# Side-chain substitutions in a minibinder against IcmH/DotU

Target sequence: MAPPEAFEQRLIQVKAASNPLLEASRVLLRAQADMPEKFASKNAVASLRALLEQEVRTFEKLCEQANIRRDHMIGALYCLCTALDETATQTAWGKAGSAGIAWIKGGLATTFHGDLAGGDKVYLLIGRLLEDPHEHRDLLEVIYRTLSLGFEGRYRGGADGT

Starting binder sequence: MKKKKKDLDDFFKDDKPKENIEEIAEKLKKQIRKLEKQLNEVEKDDDDDDDERKEELKFLLKVLKKILKHLEKKMKKKR

The two are predicted to dock like this:
């Protein structure tokens, strides 16, 4: 259980941010940017996975308590989970060994969204958001950040990965 | 715990055609042009009450132009 003070401090920051959705996303974006290239063991990968799953739940709570639109929360989470899955598969541990295989079989996007379409849906989402960019500004910024960190949309959960 | 995935479907209704990257890039270009026109109009009026709207338009243009640049790189790689 996260300490109440840590969550409350993050919630204050989210509510005060110019882009509350982005601020709520910051830990997941940091994980994308700083994904370790190597791990000493399969247990370290499992620990990272558990921390990321907990952060996804914290992200949801932050968004809900900051009154962020649910469709924006879900869209951001989809992009973040897909980007983290892609980043994981690009690491040395993700390319080789059983830890990478286990991640591909049960990626974050599959776990929280049940979707195997992968990164192609991020681009379709961009197309939908462009129907009203003012309404979706916060989410477009989150998507831009995942792209800036190297997300290309090549990962497809459960697929061969094109 | 798995009940959240239906909300993503609101963005991806099957009744809309799947856009390819080239179509999304064209959509981006159209929106950038539209926002540039809006920014021009706000800057012409240059009313002190519009500072937040100016910054919003400038920021949104920045975001969309960067997304477009990323899509153009991706289209180049696919050649």

The target is the type IVB secretion system protein IcmH/DotU from Burkholderia multivorans. Its site is largely helical, with a hydrophobic stretch around Tyr123, Ile126, Leu130, Leu140 and Tyr144, bordered by the charges of Glu131 and Arg137. The 79-residue binder lays two helices across this stretch, while its N-terminal loop reaches a neighbouring patch around target Ile74, Tyr78 and Leu125.

All structures and binding outcomes here are computed rather than measured. Each mutant is made from, and compared with, the best design so far, termed the incumbent.

## Phe11Asp, Glu56Gln and His70Met

This mutant is predicted to be a much weaker binder than the incumbent. In the binder's loop, Asp11 loses the contacts that phenylalanine makes with target Asp71, Leu125, Arg128 and Leu129. On helix 2, Gln56 gives up a salt bridge to target Arg137, and Met70 a hydrogen bond to target Tyr123. The pose also shifts, and no single substitution can be blamed.

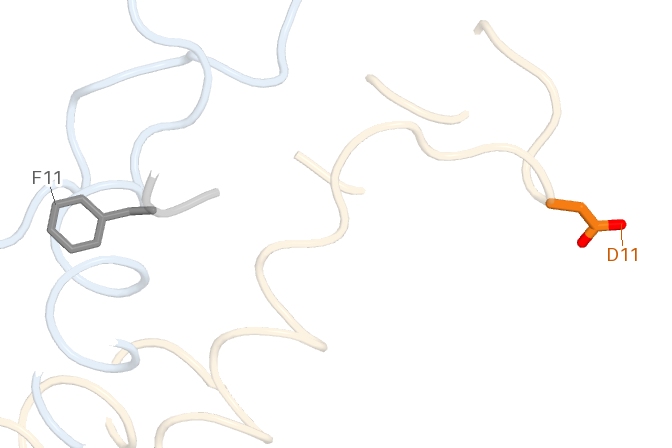
Phe11Asp, with the old binder laid onto the new pose, the old side chain gray and the new orange; target residues, blue in close-ups, are too distant to be drawn. These views use one predicted model apiece and draw its polar contacts as dashes; the text counts only contacts that most of the models share.

## Phe12Val, Lys16Asp and Lys66Glu

Engineered into the incumbent, these substitutions roughly preserve predicted binding and are not adopted. In the loop, Val12 still meets target Leu124 and Leu125, while Glu66 on helix 2 still lies against target Tyr144. Asp16 loses lysine's contact with target Arg128 and its salt bridge to Glu131, suggesting that both are dispensable.

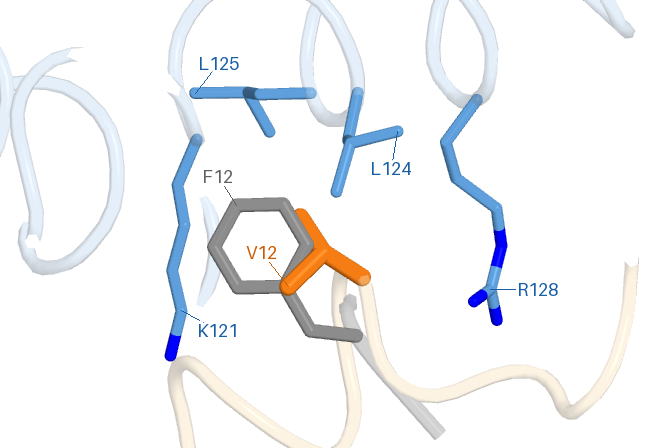
Phe12Val with target Lys121, Leu124, Leu125 and Arg128.

## Leu60Phe

With Leu60Phe, modelled binding is essentially unaffected, and the incumbent stands. The ring on helix 2 touches target Pro133, His134 and Arg137, just as leucine does. This position apparently has room for a larger hydrophobic group without rewarding it.

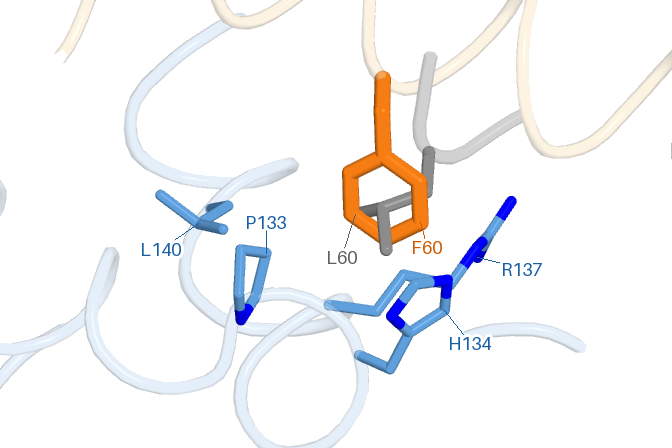
Leu60Phe with target Pro133, His134, Arg137 and Leu140.

## Lys18Trp, Lys27Asn and Lys74Leu

The predicted affinity of this mutant trails far behind the incumbent's. On helix 1, Lys27 donates a hydrogen bond to the backbone of target Gly127 and pairs with Glu131; the shorter, neutral asparagine does neither. Leu74 loses a hydrogen bond to the backbone of target Glu152, and Trp18 contacts target Gly127 instead of Leu124. Binder Glu56 also parts from target Arg137, so several polar losses may contribute.

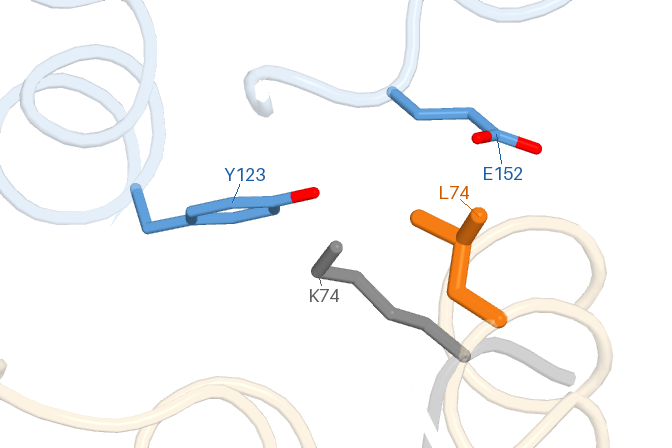
Lys74Leu with target Tyr123 and Glu152.

## Val63Ile, Leu64Arg and Lys66Arg

This helix 2 mutant is expected to bind far more weakly than the incumbent. It cannot be placed reliably on the target, so its contacts are unknown. Leu64Arg is the likeliest cause, since it puts a charge where leucine rests on target Leu130 and Leu140, whereas the other substitutions are conservative.

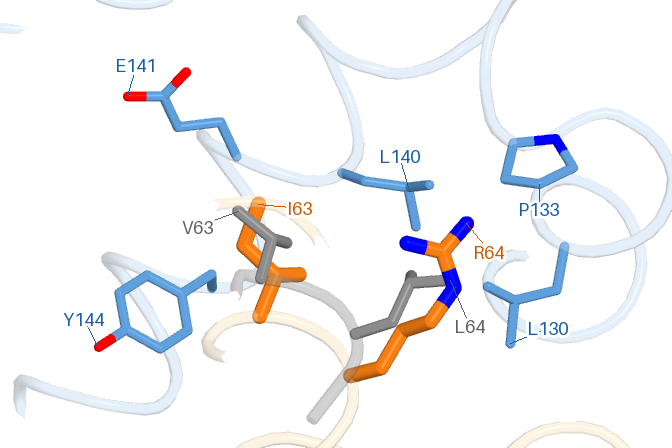
Val63Ile and Leu64Arg with target Leu130, Pro133, Leu140, Glu141 and Tyr144.

## Phe12Tyr

Introducing Phe12Tyr leaves predicted binding about level, so phenylalanine stays. The original loop residue lies on target Leu124 and Leu125; tyrosine keeps Leu125, reaches target Ile74 and hydrogen bonds to the backbone of target Asp71 and Gly75. Losses elsewhere, including the salt bridge from binder Lys27 to target Glu131, may offset these gains.

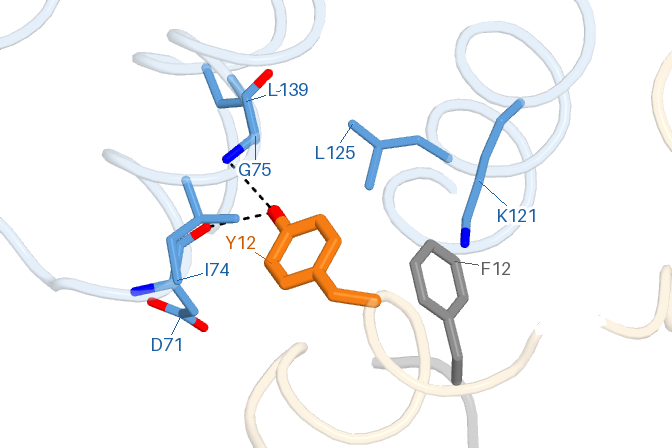
Phe12Tyr, with the old binder laid onto the new pose, near target Asp71, Ile74, Gly75 and Leu125.

## Lys27His

With Lys27His, computed binding suffers. Histidine maintains contact with target Leu130 but forfeits both the hydrogen bond to Gly127 and the salt bridge to Glu131. Earlier mutants lose one or the other without penalty, which suggests that losing both matters. Lysine's reach and positive charge seem well matched to this edge of the site.

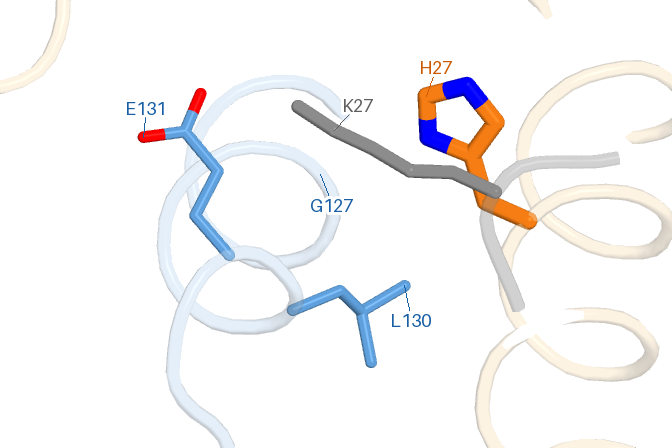
Lys27His with target Gly127, Leu130 and Glu131.

## Lys16Tyr

The predicted affinity with Lys16Tyr about equals that of the incumbent, which is retained. Tyrosine makes no lasting contact, whereas lysine touches target Arg128 and pairs with Glu131. As with aspartate at this loop position, removing that salt bridge appears to cost little.

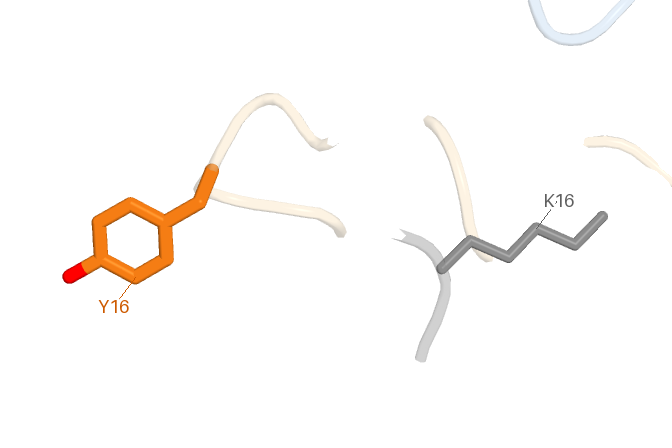
Lys16Tyr, with the old binder laid onto the new pose and no target residue near enough to draw.

## Glu56Leu

The Glu56Leu mutant is modelled as a far weaker binder than the incumbent. Leucine on helix 2 lies against target His134 and Arg137 but cannot form glutamate's salt bridge with the arginine. Binder Asp7 also loses its hold on target Arg70 and Ile74. Hydrophobic contact at position 56 seems a poor replacement for complementary charge.

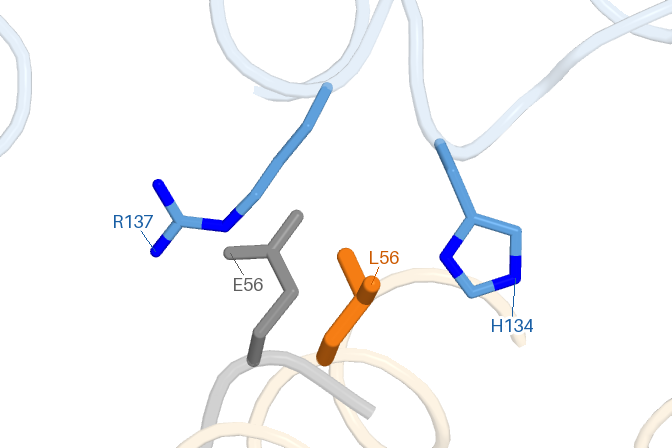
Glu56Leu with target His134 and Arg137.

## Lys4Pro, Lys27Trp and Leu60Val

Built into the incumbent, these substitutions greatly loosen predicted binding, and no dependable bound arrangement emerges. In the incumbent, loop residue Lys4 has no persistent target contact. Tryptophan removes the amine that engages target Gly127 and Glu131, and valine shortens the side chain facing target Pro133, His134 and Arg137. Either could contribute, but their effects cannot be separated.

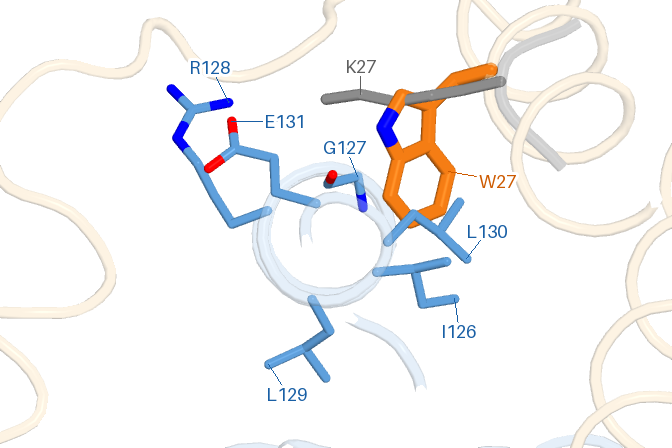
Lys27Trp, with the mutant laid onto the earlier design's pose, beside target residues Ile126 to Glu131.

## Ile24Lys

With Ile24Lys, predicted binding suffers severely, and the binder's placement becomes uncertain. Isoleucine on helix 1 fits against target Tyr123 and Gly127, where the absence of a glycine side chain permits a close approach. A long, charged lysine is probably difficult to accommodate there.

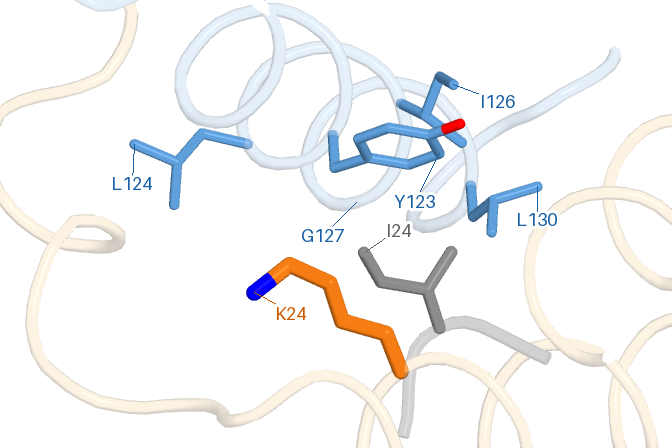
Ile24Lys with target Tyr123, Leu124, Ile126, Gly127 and Leu130.

## Lys27Gly, Val63Leu and Leu64Gln

The computed affinity of this mutant falls short of the incumbent's. Gly27 loses all of lysine's target contacts. On helix 2, Leu63 keeps target Leu140 and Tyr144 but not Glu141, and the polar Gln64 keeps target Leu130 but not Leu140. Both lost polar bonds and thinner hydrophobic cover are plausible causes.

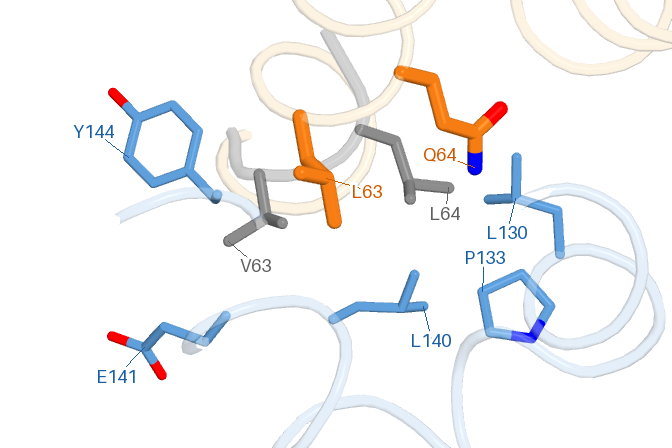
Val63Leu and Leu64Gln with target Leu130, Pro133, Leu140, Glu141 and Tyr144.

## Leu8Ser

The Leu8Ser mutant is predicted to be a stronger binder and becomes the incumbent. Leucine touches target Ile74 and Tyr78, whereas serine has no stable partner. Nearby in the loop, binder Phe11 gains target His72 and His136, binder Phe12 trades target Leu124 for Tyr78, and binder Asp7 releases target Arg70 and Ile74. The benefit is probably indirect, with a small polar residue leaving room for the phenylalanines to settle.

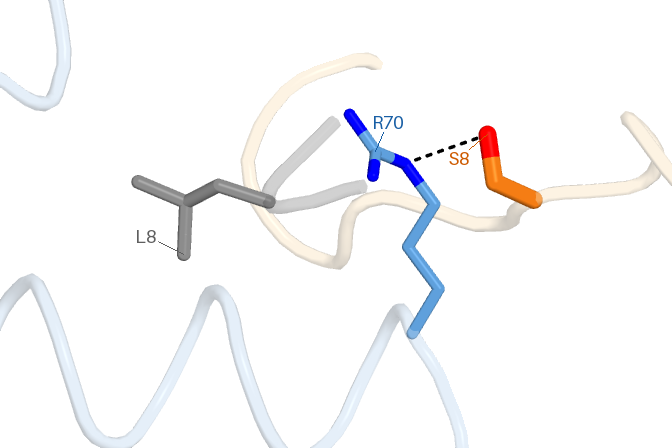
Leu8Ser, with the old binder laid onto the new pose, near target Arg70.

## Glu56Ala, Lys62Arg and Ile67Val

Added to the Ser8 incumbent, these helix 2 substitutions sharply loosen modelled binding. Arg62 only grazes target Tyr144, as lysine does, and Val67 retains target Ile126. Ala56, however, loses the salt bridge to target Arg137, which also slips away from binder Phe59 and Leu60. This echoes Glu56Leu, although the other substitutions may share responsibility.

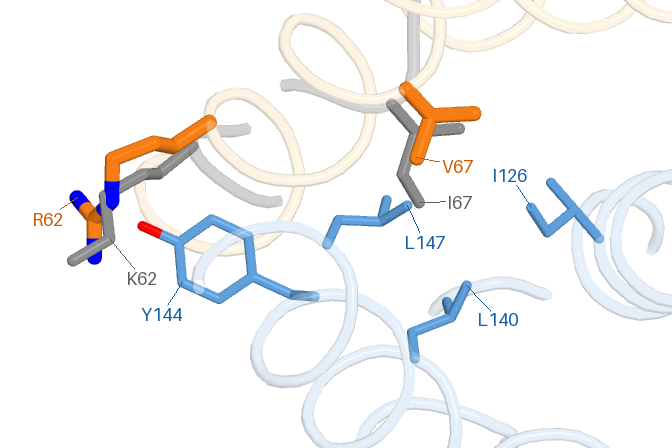
Ile67Val and Lys62Arg with target Ile126, Leu140, Tyr144 and Leu147.

## Ile24Asp

With Ile24Asp, predicted binding deteriorates greatly. Aspartate loses target Gly127 and scarcely reaches Tyr123. Binder Lys27 is stripped of both its polar bonds, and binder Leu64 leaves target Leu140. Since either charge fares badly at position 24, the requirement is probably for a nonpolar side chain.

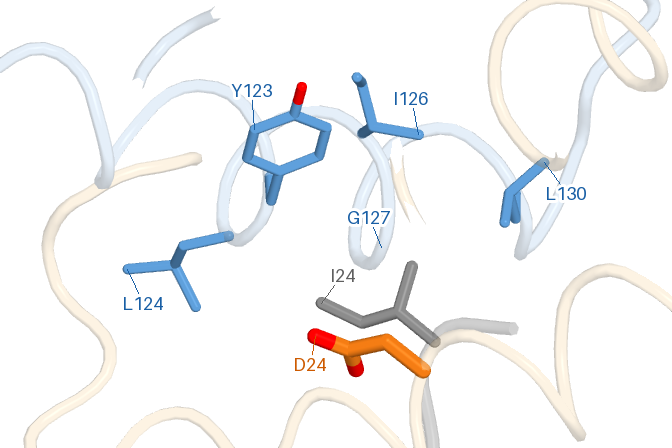
Ile24Asp with target Tyr123, Leu124, Ile126, Gly127 and Leu130.

## Asp9Glu, Leu57Ile and Leu71Met

The expected affinity of this mutant roughly matches the incumbent's, and it is not carried forward. In the loop, Glu9 only brushes target Asp71, losing a hydrogen bond between their backbones. On helix 2, Ile57 remains at the fringe of target His134, and Met71 takes over leucine's contact with target Tyr123. Each substitution conserves side-chain character, which may explain the tolerance.

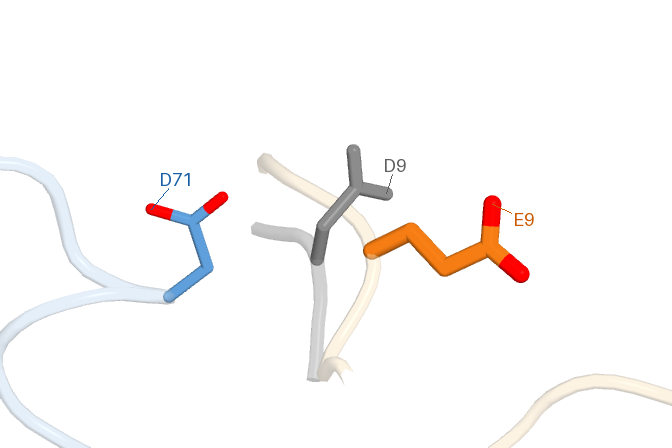
Asp9Glu with target Asp71.

## Ile21Leu, Val63Ile and Lys78Met

This mutant is predicted to bind more strongly than the incumbent and replaces it. On helix 1, Leu21 reaches target Tyr123, where isoleucine has no consistent contact. On helix 2, the larger Ile63 adds target Glu141 to valine's contacts with Leu140 and Tyr144, while Met78, like lysine, does not durably engage the target. Closer packing at 21 or 63 may explain the gain, but neither is tested alone.

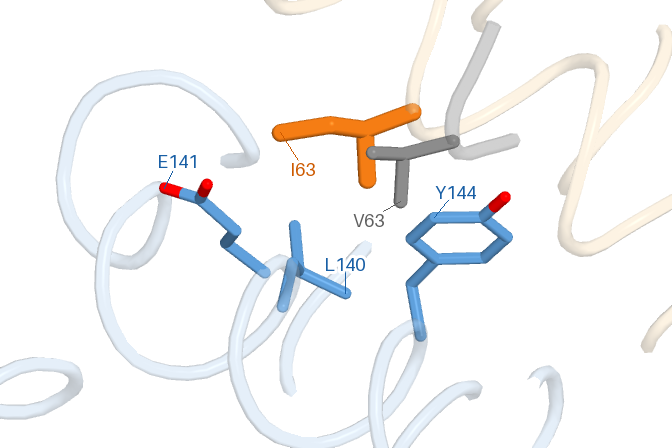
Val63Ile with target Leu140, Glu141 and Tyr144.

## The resulting design and the target's preferences

The best design overall carries Leu8Ser, Ile21Leu, Val63Ile and Lys78Met. It is predicted to bind better than the starting design, and its interface is modelled with confidence.

Final binder sequence: MKKKKKDSDDFFKDDKPKENLEEIAEKLKKQIRKLEKQLNEVEKDDDDDDDERKEELKFLLKILKKILKHLEKKMKKMR

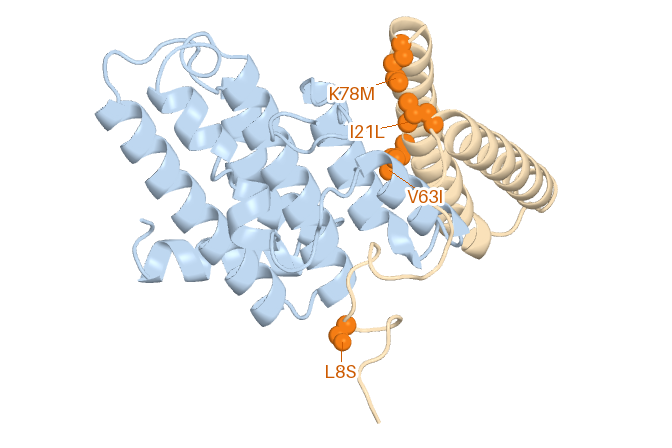
The final complex, with the target pale blue, the binder pale orange and side chains that differ from the start as orange spheres.

The predictions favor a hydrophobic binder face with specific charges at its edge. On helix 1, Leu21, Ile24 and Leu28 cover target Tyr123, Gly127 and Leu130. On helix 2, Leu60, Ile63, Leu64 and Ile67 cover the target surface around Pro133, Leu140, Tyr144 and Leu147. Binder position 27 is best served by lysine, which reaches the backbone of target Gly127, and position 56 by glutamate, opposite target Arg137. In the loop, the models favor serine over leucine at 8, with Phe11 and Phe12 against the patch around target Leu125.

Binder positions 12 and 16 tolerate some variation, and 60 accepts phenylalanine. The predictions argue against either charge at 24, replacing Lys27 and neutralizing Glu56. On the less direct evidence of combined substitutions, they also disfavor aspartate at 11 and polar or charged side chains at 64.